A binder for this site must cover the greasy face of a helix and meet the exposed backbone of a neighbouring strand, while accommodating the charged side chains around both. The target is Late endosomal/lysosomal adaptor and MAPK and MTOR activator 4 from Anaeramoeba flamelloides, or possibly one domain of it, and the binder is a nanobody. All structures and changes in binding described here come from computation rather than experiment.

Target: MTDWLNESVVKHQSGYLILDKESGKIERASGELEKNKEEIASILYKMTQEVNGFISSLSEDFKRIEVNVGKKTFLIATNSEKIIVIQKK

Starting nanobody: QVQLQESGGGLVQAGGSLRLSCAASGSTSSIYAMGWYRQAPGKQRELVAVIKGVVKAYADSVKGRFTISRDNAKNTVYLQMDSLRPEDTAVYYCNAFLGKGPGIQYWGQGTQVTVSS

Co-folded model of the target and the binder:
């Protein structure tokens, strides 16, 4: 789990999702992301899978991913088992 | 063939901000992703940020301070650098990736960023 995820992001978040990395299924949803969680999770899972190999090939220390969908910004972190999605305010 | 032209570097005091630009020309439809690297004196070139569509990724060293963005109509990528520190002093290079992975890449000439204390 990345340390940057716990400090500044927690203070400015409006919702989160925890997805299973292998299946993309929602394990937990909170805040604004409880609304439309299935649609948002599907979109973010597909985007993460598309670029995951590319980002990892560039740097082992490259751990902060942002995705902009409409006016919303999502911060994405992964570990060996989970994808953690934080919606910024 | 892709040509990259960087601009926006300069001298700024710690805590200040700069915005770098990188205009791409040539066969730009073949570009998969674009990014920024930097190289400080005596150090290896390091990845700072990369953008591919709506996905952005950043090195831990610049987390929360730098923002990469792209204007597709202008084929231009930006690096907004806020809360600058003396350790951010480096030559910043724009690059373009023509495929997945580190395969064929094109590089700009570099632009100097100097952060004084």
């Amino acid at each position: 789990m990345t340390d940057w995820l716990n400090e500044s992001v927690v203070k400015h978040q409006s919702g989160y999702l925890i997805l299973d990395k292998e299946s993309g299924k929602i394990e937990r949803a909170s805040g604004e992301l409880e609304k439309n969680k299935e649609e948002i999770a599907s979109i973010l899972y597909k985007m993460t899978q598309e670029v995951n190999g590319f980002i990892s090939s560039l740097s082992e220390d490259f751990k902060r991913i942002e995705v902009n969908v409409g006016k919303k910004t999502f911060l994405i972190a992964t570990n060996s088992e989970k994808i953690i999605v934080i919606q910024k305010k | 063939q892709v040509q990259l032209q960087e601009s926006g570097g300069g001298l700024v005091q710690a805590g200040g901000s700069l915005r770098l630009s990188c205009a791409a020309s040539g066969s730009t439809s073949s570009i998969y992703a674009m990014g920024w690297y930097r190289q400080a004196p005596g150090k290896q070139r390091e990845l700072v940020a990369v953008i591919k569509g709506v996905v952005k990724a950043y090195a831990d060293s610049v987390k929360g301070r730098f923002t990469i963005s792209r204007d597709n109509a202008k084929n231009t990528v930006y690096l907004q650098m806020d809360s600058l520190r003396p350790e951010d002093t480096a030559v910043y290079y724009c690059n373009a990736f023509l495929g997945k992975g580190p395969g064929i890449q094109y590089w700009g000439q570099g632009t100097q960023v100097t952060v004084s204390s």

Numbering runs sequentially along each chain, not by an antibody scheme, and all mutations are in the binder. At the start, its Tyr32, Ala33, Val50 and Phe97 gather around the target's helical Phe54, while its CDR2 pairs with the strand running from the target's Arg64 to Asn68.

## Round 1: positions 32 and 58

Y32R + Y58W leaves the ranking essentially unchanged, so the starting design remains the running best. In CDR1, arginine only grazes the target's Phe54, which tyrosine packed against. In CDR2, tryptophan preserves the backbone hydrogen bond to the target's Arg64 and the packing on Glu66. The pose also shifts, blurring each mutation's effect.

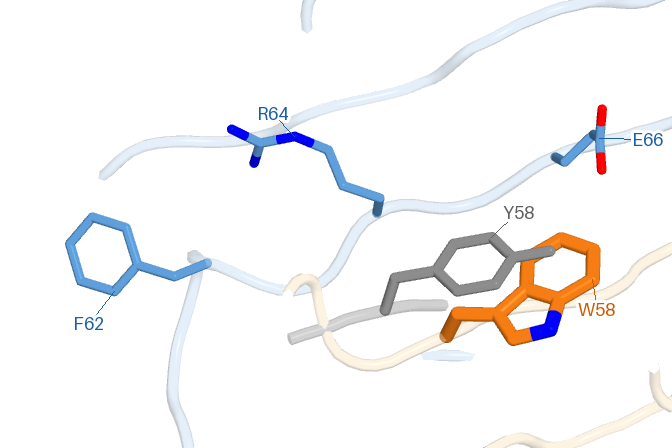
Y58W beside the target's Phe62, Arg64 and Glu66, with the old side chain gray, the new one orange and target residues blue. The close-ups each come from a single predicted structure, whose polar contacts are dashed; only those that persist from model to model count as bonds in the text.

## Round 2: positions 33, 97 and 100

A33Y + F97I + K100I ranks lower and yields no reliable pose. Previously, the binder's Ala33 lay against the target's Phe54, its CDR3 Phe97 covered Phe54 and Leu58, and its Lys100 skimmed Glu50. Tyrosine may crowd the helix, or isoleucine at 97 may cover it less well.

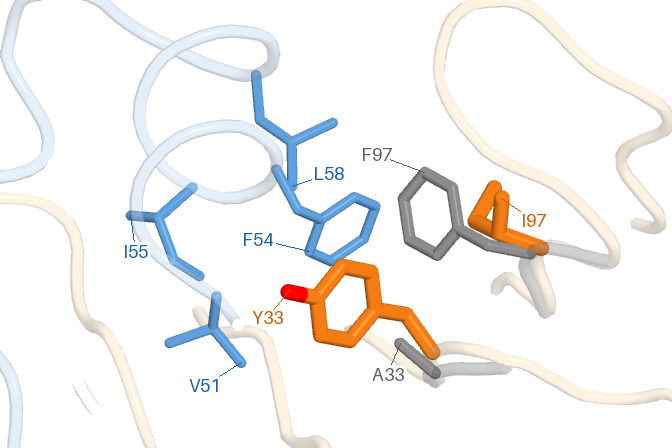
A33Y and F97I laid onto the earlier pose, with the target's Val51, Phe54, Ile55 and Leu58.

## Round 3: positions 57, 58 and 97

Predicted affinity decreases sharply with A57D + Y58F + F97W, and the binder cannot be placed with confidence. Its Ala57 sat against the target's Ile55 and Phe62, where burying a carboxylate should be costly. The two aromatic swaps may also contribute.

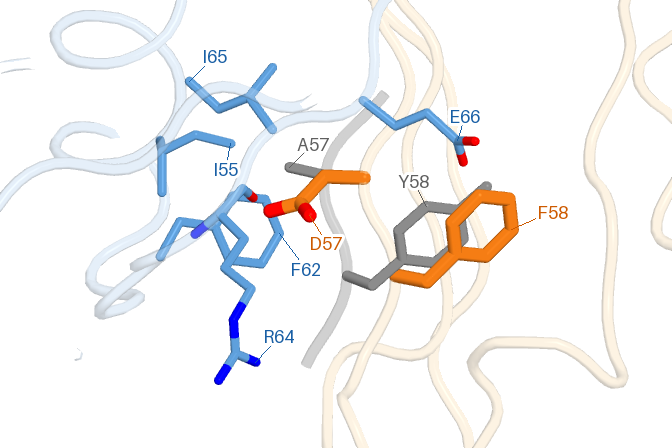
A57D and Y58F near the target's Ile55, Phe62, Arg64, Ile65 and Glu66.

## Round 4: positions 32 and 54

Y32F + V54Y is inferior by the score, with an uncertain pose. One mutation strips a hydroxyl from the ring on the target's Phe54. The other enlarges a CDR2 residue that touched the target's Met47 and Val67 and paired with Asn68. The old contacts do not reveal which matters.

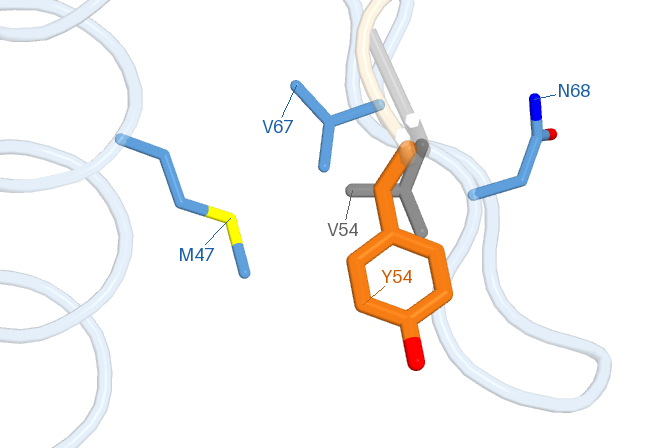
V54Y with the target's Met47, Val67 and Asn68.

## Round 5: positions 55, 58 and 102

V55I + Y58R + P102W brings a predicted loss and no dependable model. The binder's Val55 rested on the target's Val51, and its Pro102 brushed Ser57. Added bulk may not fit at either place, and the new arginine could repel the target's Arg64.

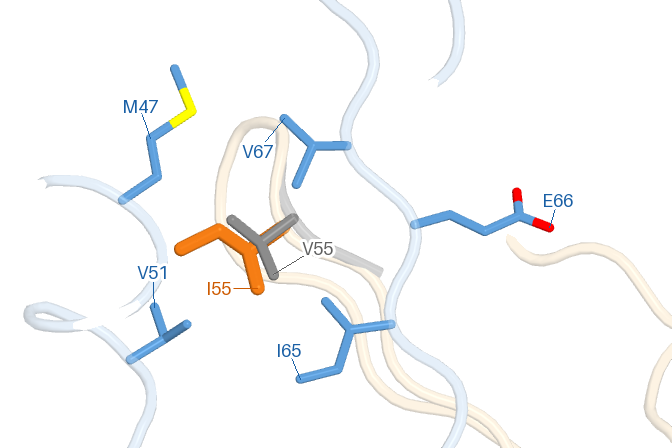
V55I laid onto the earlier pose, with the target's Met47, Val51, Ile65, Glu66 and Val67.

## Round 6: positions 50, 97 and 101

V50L + F97L + G101V also ranks lower, its placement unresolved. The binder's Val50 and Phe97 both lay on the target's Phe54 and Leu58, with Gly101 at the margin. The replacements are all hydrophobic, which suggests that shape matters here as well as greasiness.

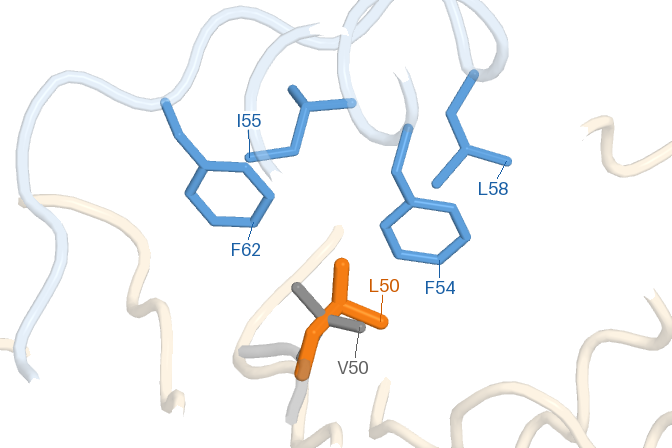
V50L among the target's Phe54, Ile55, Leu58 and Phe62.

## Round 7: positions 52, 101 and 102

K52I + G101S + P102G gives a large predicted gain and becomes the running best. Lysine at CDR2 position 52 hardly reached the target's Glu50 and Val51, whereas isoleucine packs on Val51 and Phe54, a natural match for nonpolar helix surface. In CDR3, Ser101 makes a backbone hydrogen bond to the target's Ser57, while Gly102 makes only glancing contact.

The target's Glu50 also gains a hydrogen bond from the binder's Tyr32 and a salt bridge from its Lys100, although some packing elsewhere is lost. Glycine may let the loop settle differently, but no mutation can be credited alone.

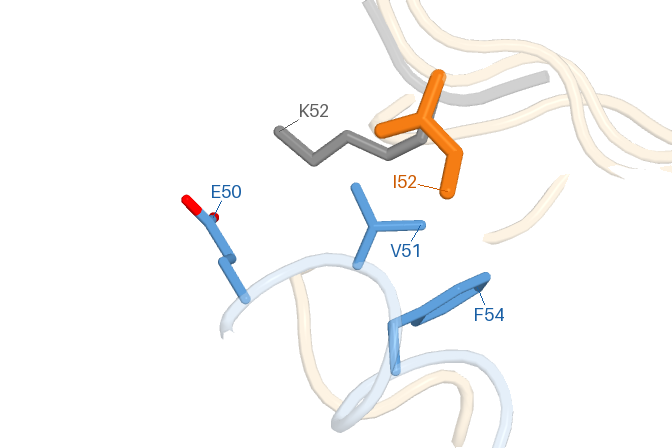
K52I with the target's Glu50, Val51 and Phe54.

## Round 8: positions 32, 55 and 102

Y32F + V55S + G102T ranks far below the new running best and gives no trustworthy pose. Phenylalanine cannot supply the hydrogen bond to the target's Glu50. Serine puts a polar group where valine nestled among the target's Met47, Val51, Ile65 and Val67, and threonine may stiffen CDR3. Any of these could be costly.

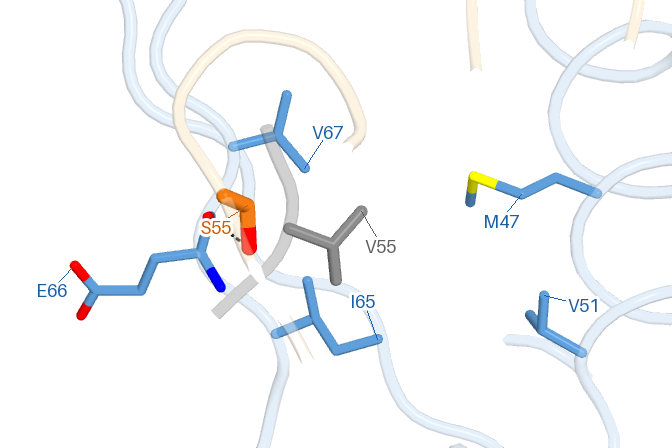
V55S with the target's Met47, Val51, Ile65, Glu66 and Val67.

## Round 9: positions 59 and 102

Predicted affinity decreases with A59V + G102S. Alanine at CDR2 position 59 packed on the target's Phe62, but valine only skims that loop, and Ser102 finds no lasting partner. Despite new packing on the target's Ile55 and Leu58, the hydrogen bond and salt bridge to Glu50 disappear, which may explain the decline.

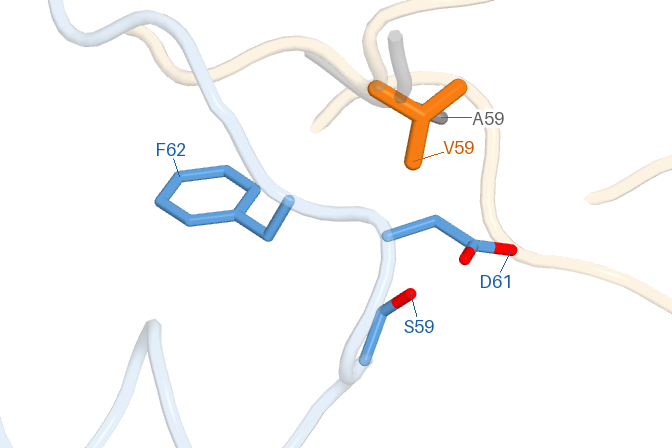
A59V beside the target's Ser59, Asp61 and Phe62.

## Round 10: positions 34 and 55

M34V + V55A is superior by the score and is carried forward as the running best. CDR1 position 34 has no persistent target contact before or after. Alanine at 55 keeps the target's Met47 but gives up Val51, Ile65 and Val67, so the contacts do not explain the gain. A smaller nonpolar side chain might ease crowding, or Val34 might act indirectly.

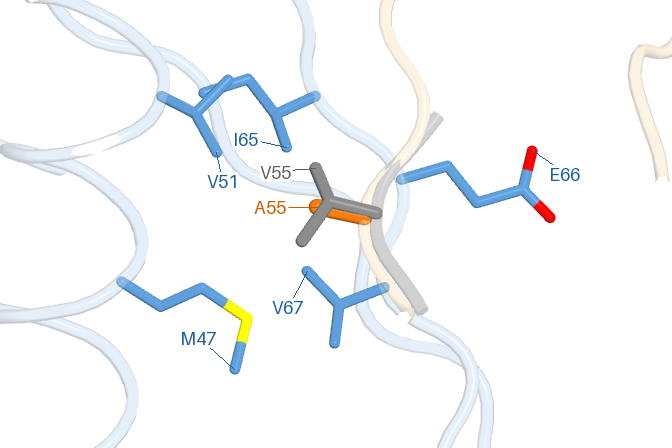
V55A with the target's Met47, Val51, Ile65, Glu66 and Val67.

## Round 11: positions 52, 56 and 97

A large predicted loss follows I52W + K56F + F97T. Tryptophan extends its reach to the target's Ile55 and Ile65, and phenylalanine adds packing on Glu66 and Asn68 while retaining the backbone bond. Threonine, however, misses the target's Leu58, and the binder's Tyr32 releases Glu50. The extra packing apparently cannot compensate, and may itself displace the binder.

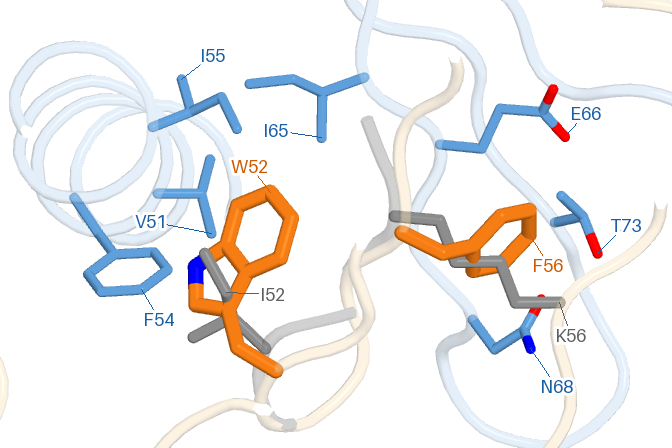
I52W and K56F with the target's Val51, Phe54, Ile55, Ile65, Glu66 and Asn68.

## Round 12: positions 32, 52 and 97

Y32S + I52V + F97V ranks far lower. All three smaller side chains still touch the target's Phe54, and Val52 keeps Val51. Yet the binder's Ser32 makes no hydrogen bond to the target's Glu50, and its Val97 falls short of Leu58. Reach seems to matter at these positions.

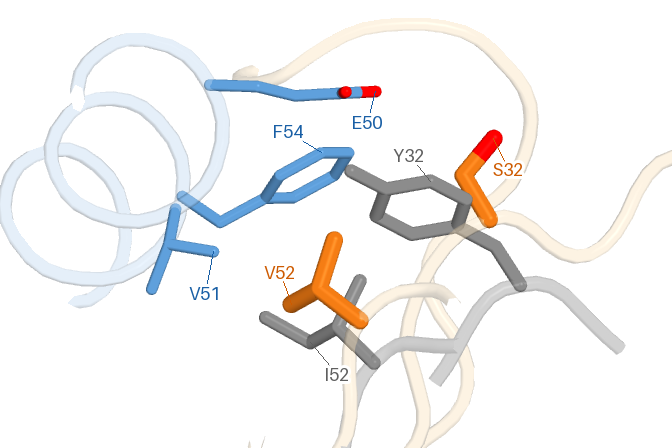
Y32S and I52V with the target's Glu50, Val51 and Phe54.

## Round 13: positions 97 and 100

F97Y + K100R scores about level with the running best, which is retained. Tyrosine spans the target's Phe54 and Leu58 as phenylalanine did, and arginine maintains the salt bridge to Glu50. Preserving the ring and the charge appears sufficient.

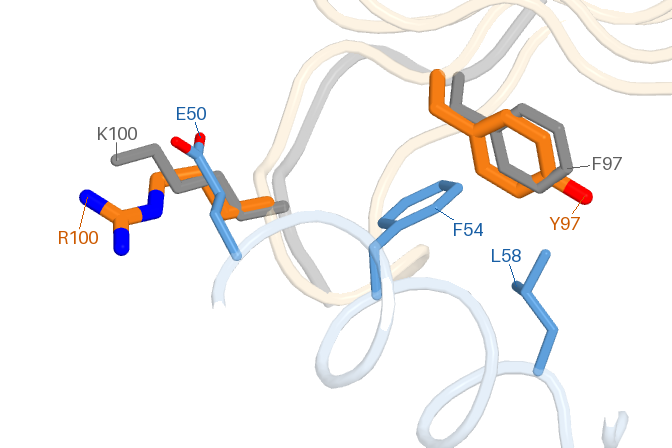
F97Y and K100R with the target's Glu50, Phe54 and Leu58.

## Round 14: positions 52, 59 and 97

With I52V + A59G + F97P, predicted affinity decreases steeply. Valine stays on the helix, but glycine nearly loses the target's Phe62 and proline loses Leu58. The binder's Tyr32 also leaves the target's Phe54, and the backbone bond to Asn68 breaks, suggesting disruption beyond the mutated sites.

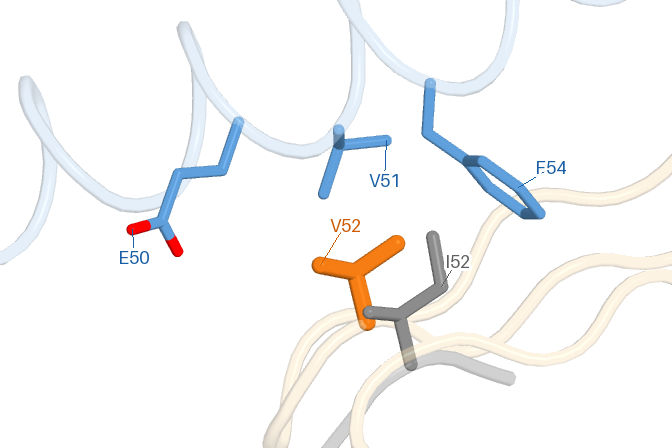
I52V with the target's Glu50, Val51 and Phe54.

## Round 15: positions 54 and 101

V54I + S101K makes no appreciable predicted difference and is not kept. Isoleucine adds packing on the target's Val67 but loses the backbone bond to Asn68, while lysine gives up the bond to Ser57. Either the changes offset one another or these bonds contribute little.

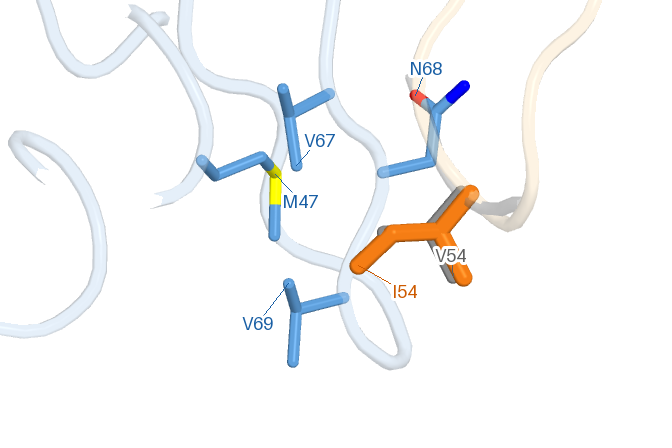
V54I with the target's Met47, Val67, Asn68 and Val69.

## Round 16: positions 54 and 58

V54F + Y58D ranks about the same, leaving the running best in place. Phenylalanine retains valine's contacts with the target's Met47 and Asn68. Aspartate replaces a now loosely engaged tyrosine and forms a salt bridge with the target's Arg64, while the binder's Lys56 forms one with Glu66. These ion pairs may be too exposed to water to add much.

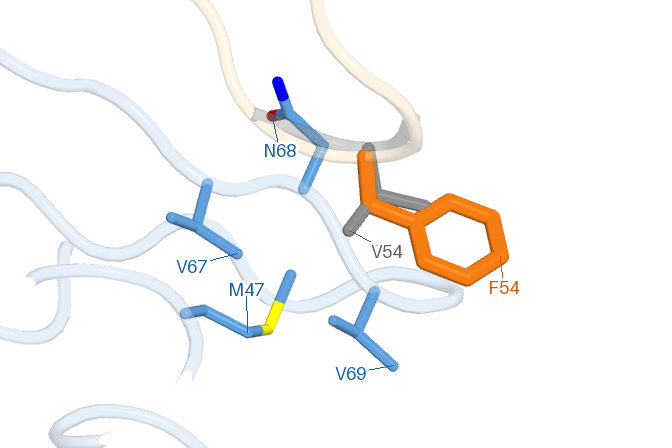
V54F with the target's Met47, Val67, Asn68 and Val69.

## What the target asks of a binder

The best design overall comes from round 10 and carries M34V + K52I + V55A + G101S + P102G. It ranks far above the start, with a moderately confident predicted interface.

Final nanobody: QVQLQESGGGLVQAGGSLRLSCAASGSTSSIYAVGWYRQAPGKQRELVAVIIGVAKAYADSVKGRFTISRDNAKNTVYLQMDSLRPEDTAVYYCNAFLGKSGGIQYWGQGTQVTVSS

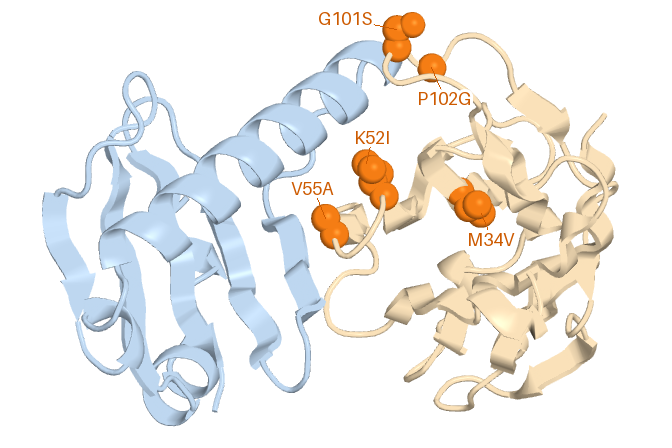
The final complex, with the target pale blue, the binder pale orange and side chains that differ from the start as orange spheres.

The predictions favor a binder built around the target's Phe54, with isoleucine at binder position 52 and phenylalanine or tyrosine at 97 reaching across to the target's Leu58. Every other replacement at 97 belongs to a lower-ranking variant, though always alongside other mutations. Beside this hydrophobic core, the target's Glu50 is best met by tyrosine at 32 and lysine or arginine at 100.

Small residues are favored where the binder lies close: alanine at 33, 55, 57 and 59, and glycine at 102. The CDR2 backbone pairs with the target's Glu66 and Asn68, while side chains at binder positions 54, 58 and 101 allow some variety. The modelled results argue against polar groups at 55 or 57, against shrinking the side chains that cover the helix, and against extra packing bought at the expense of the bonds to the target's Glu50.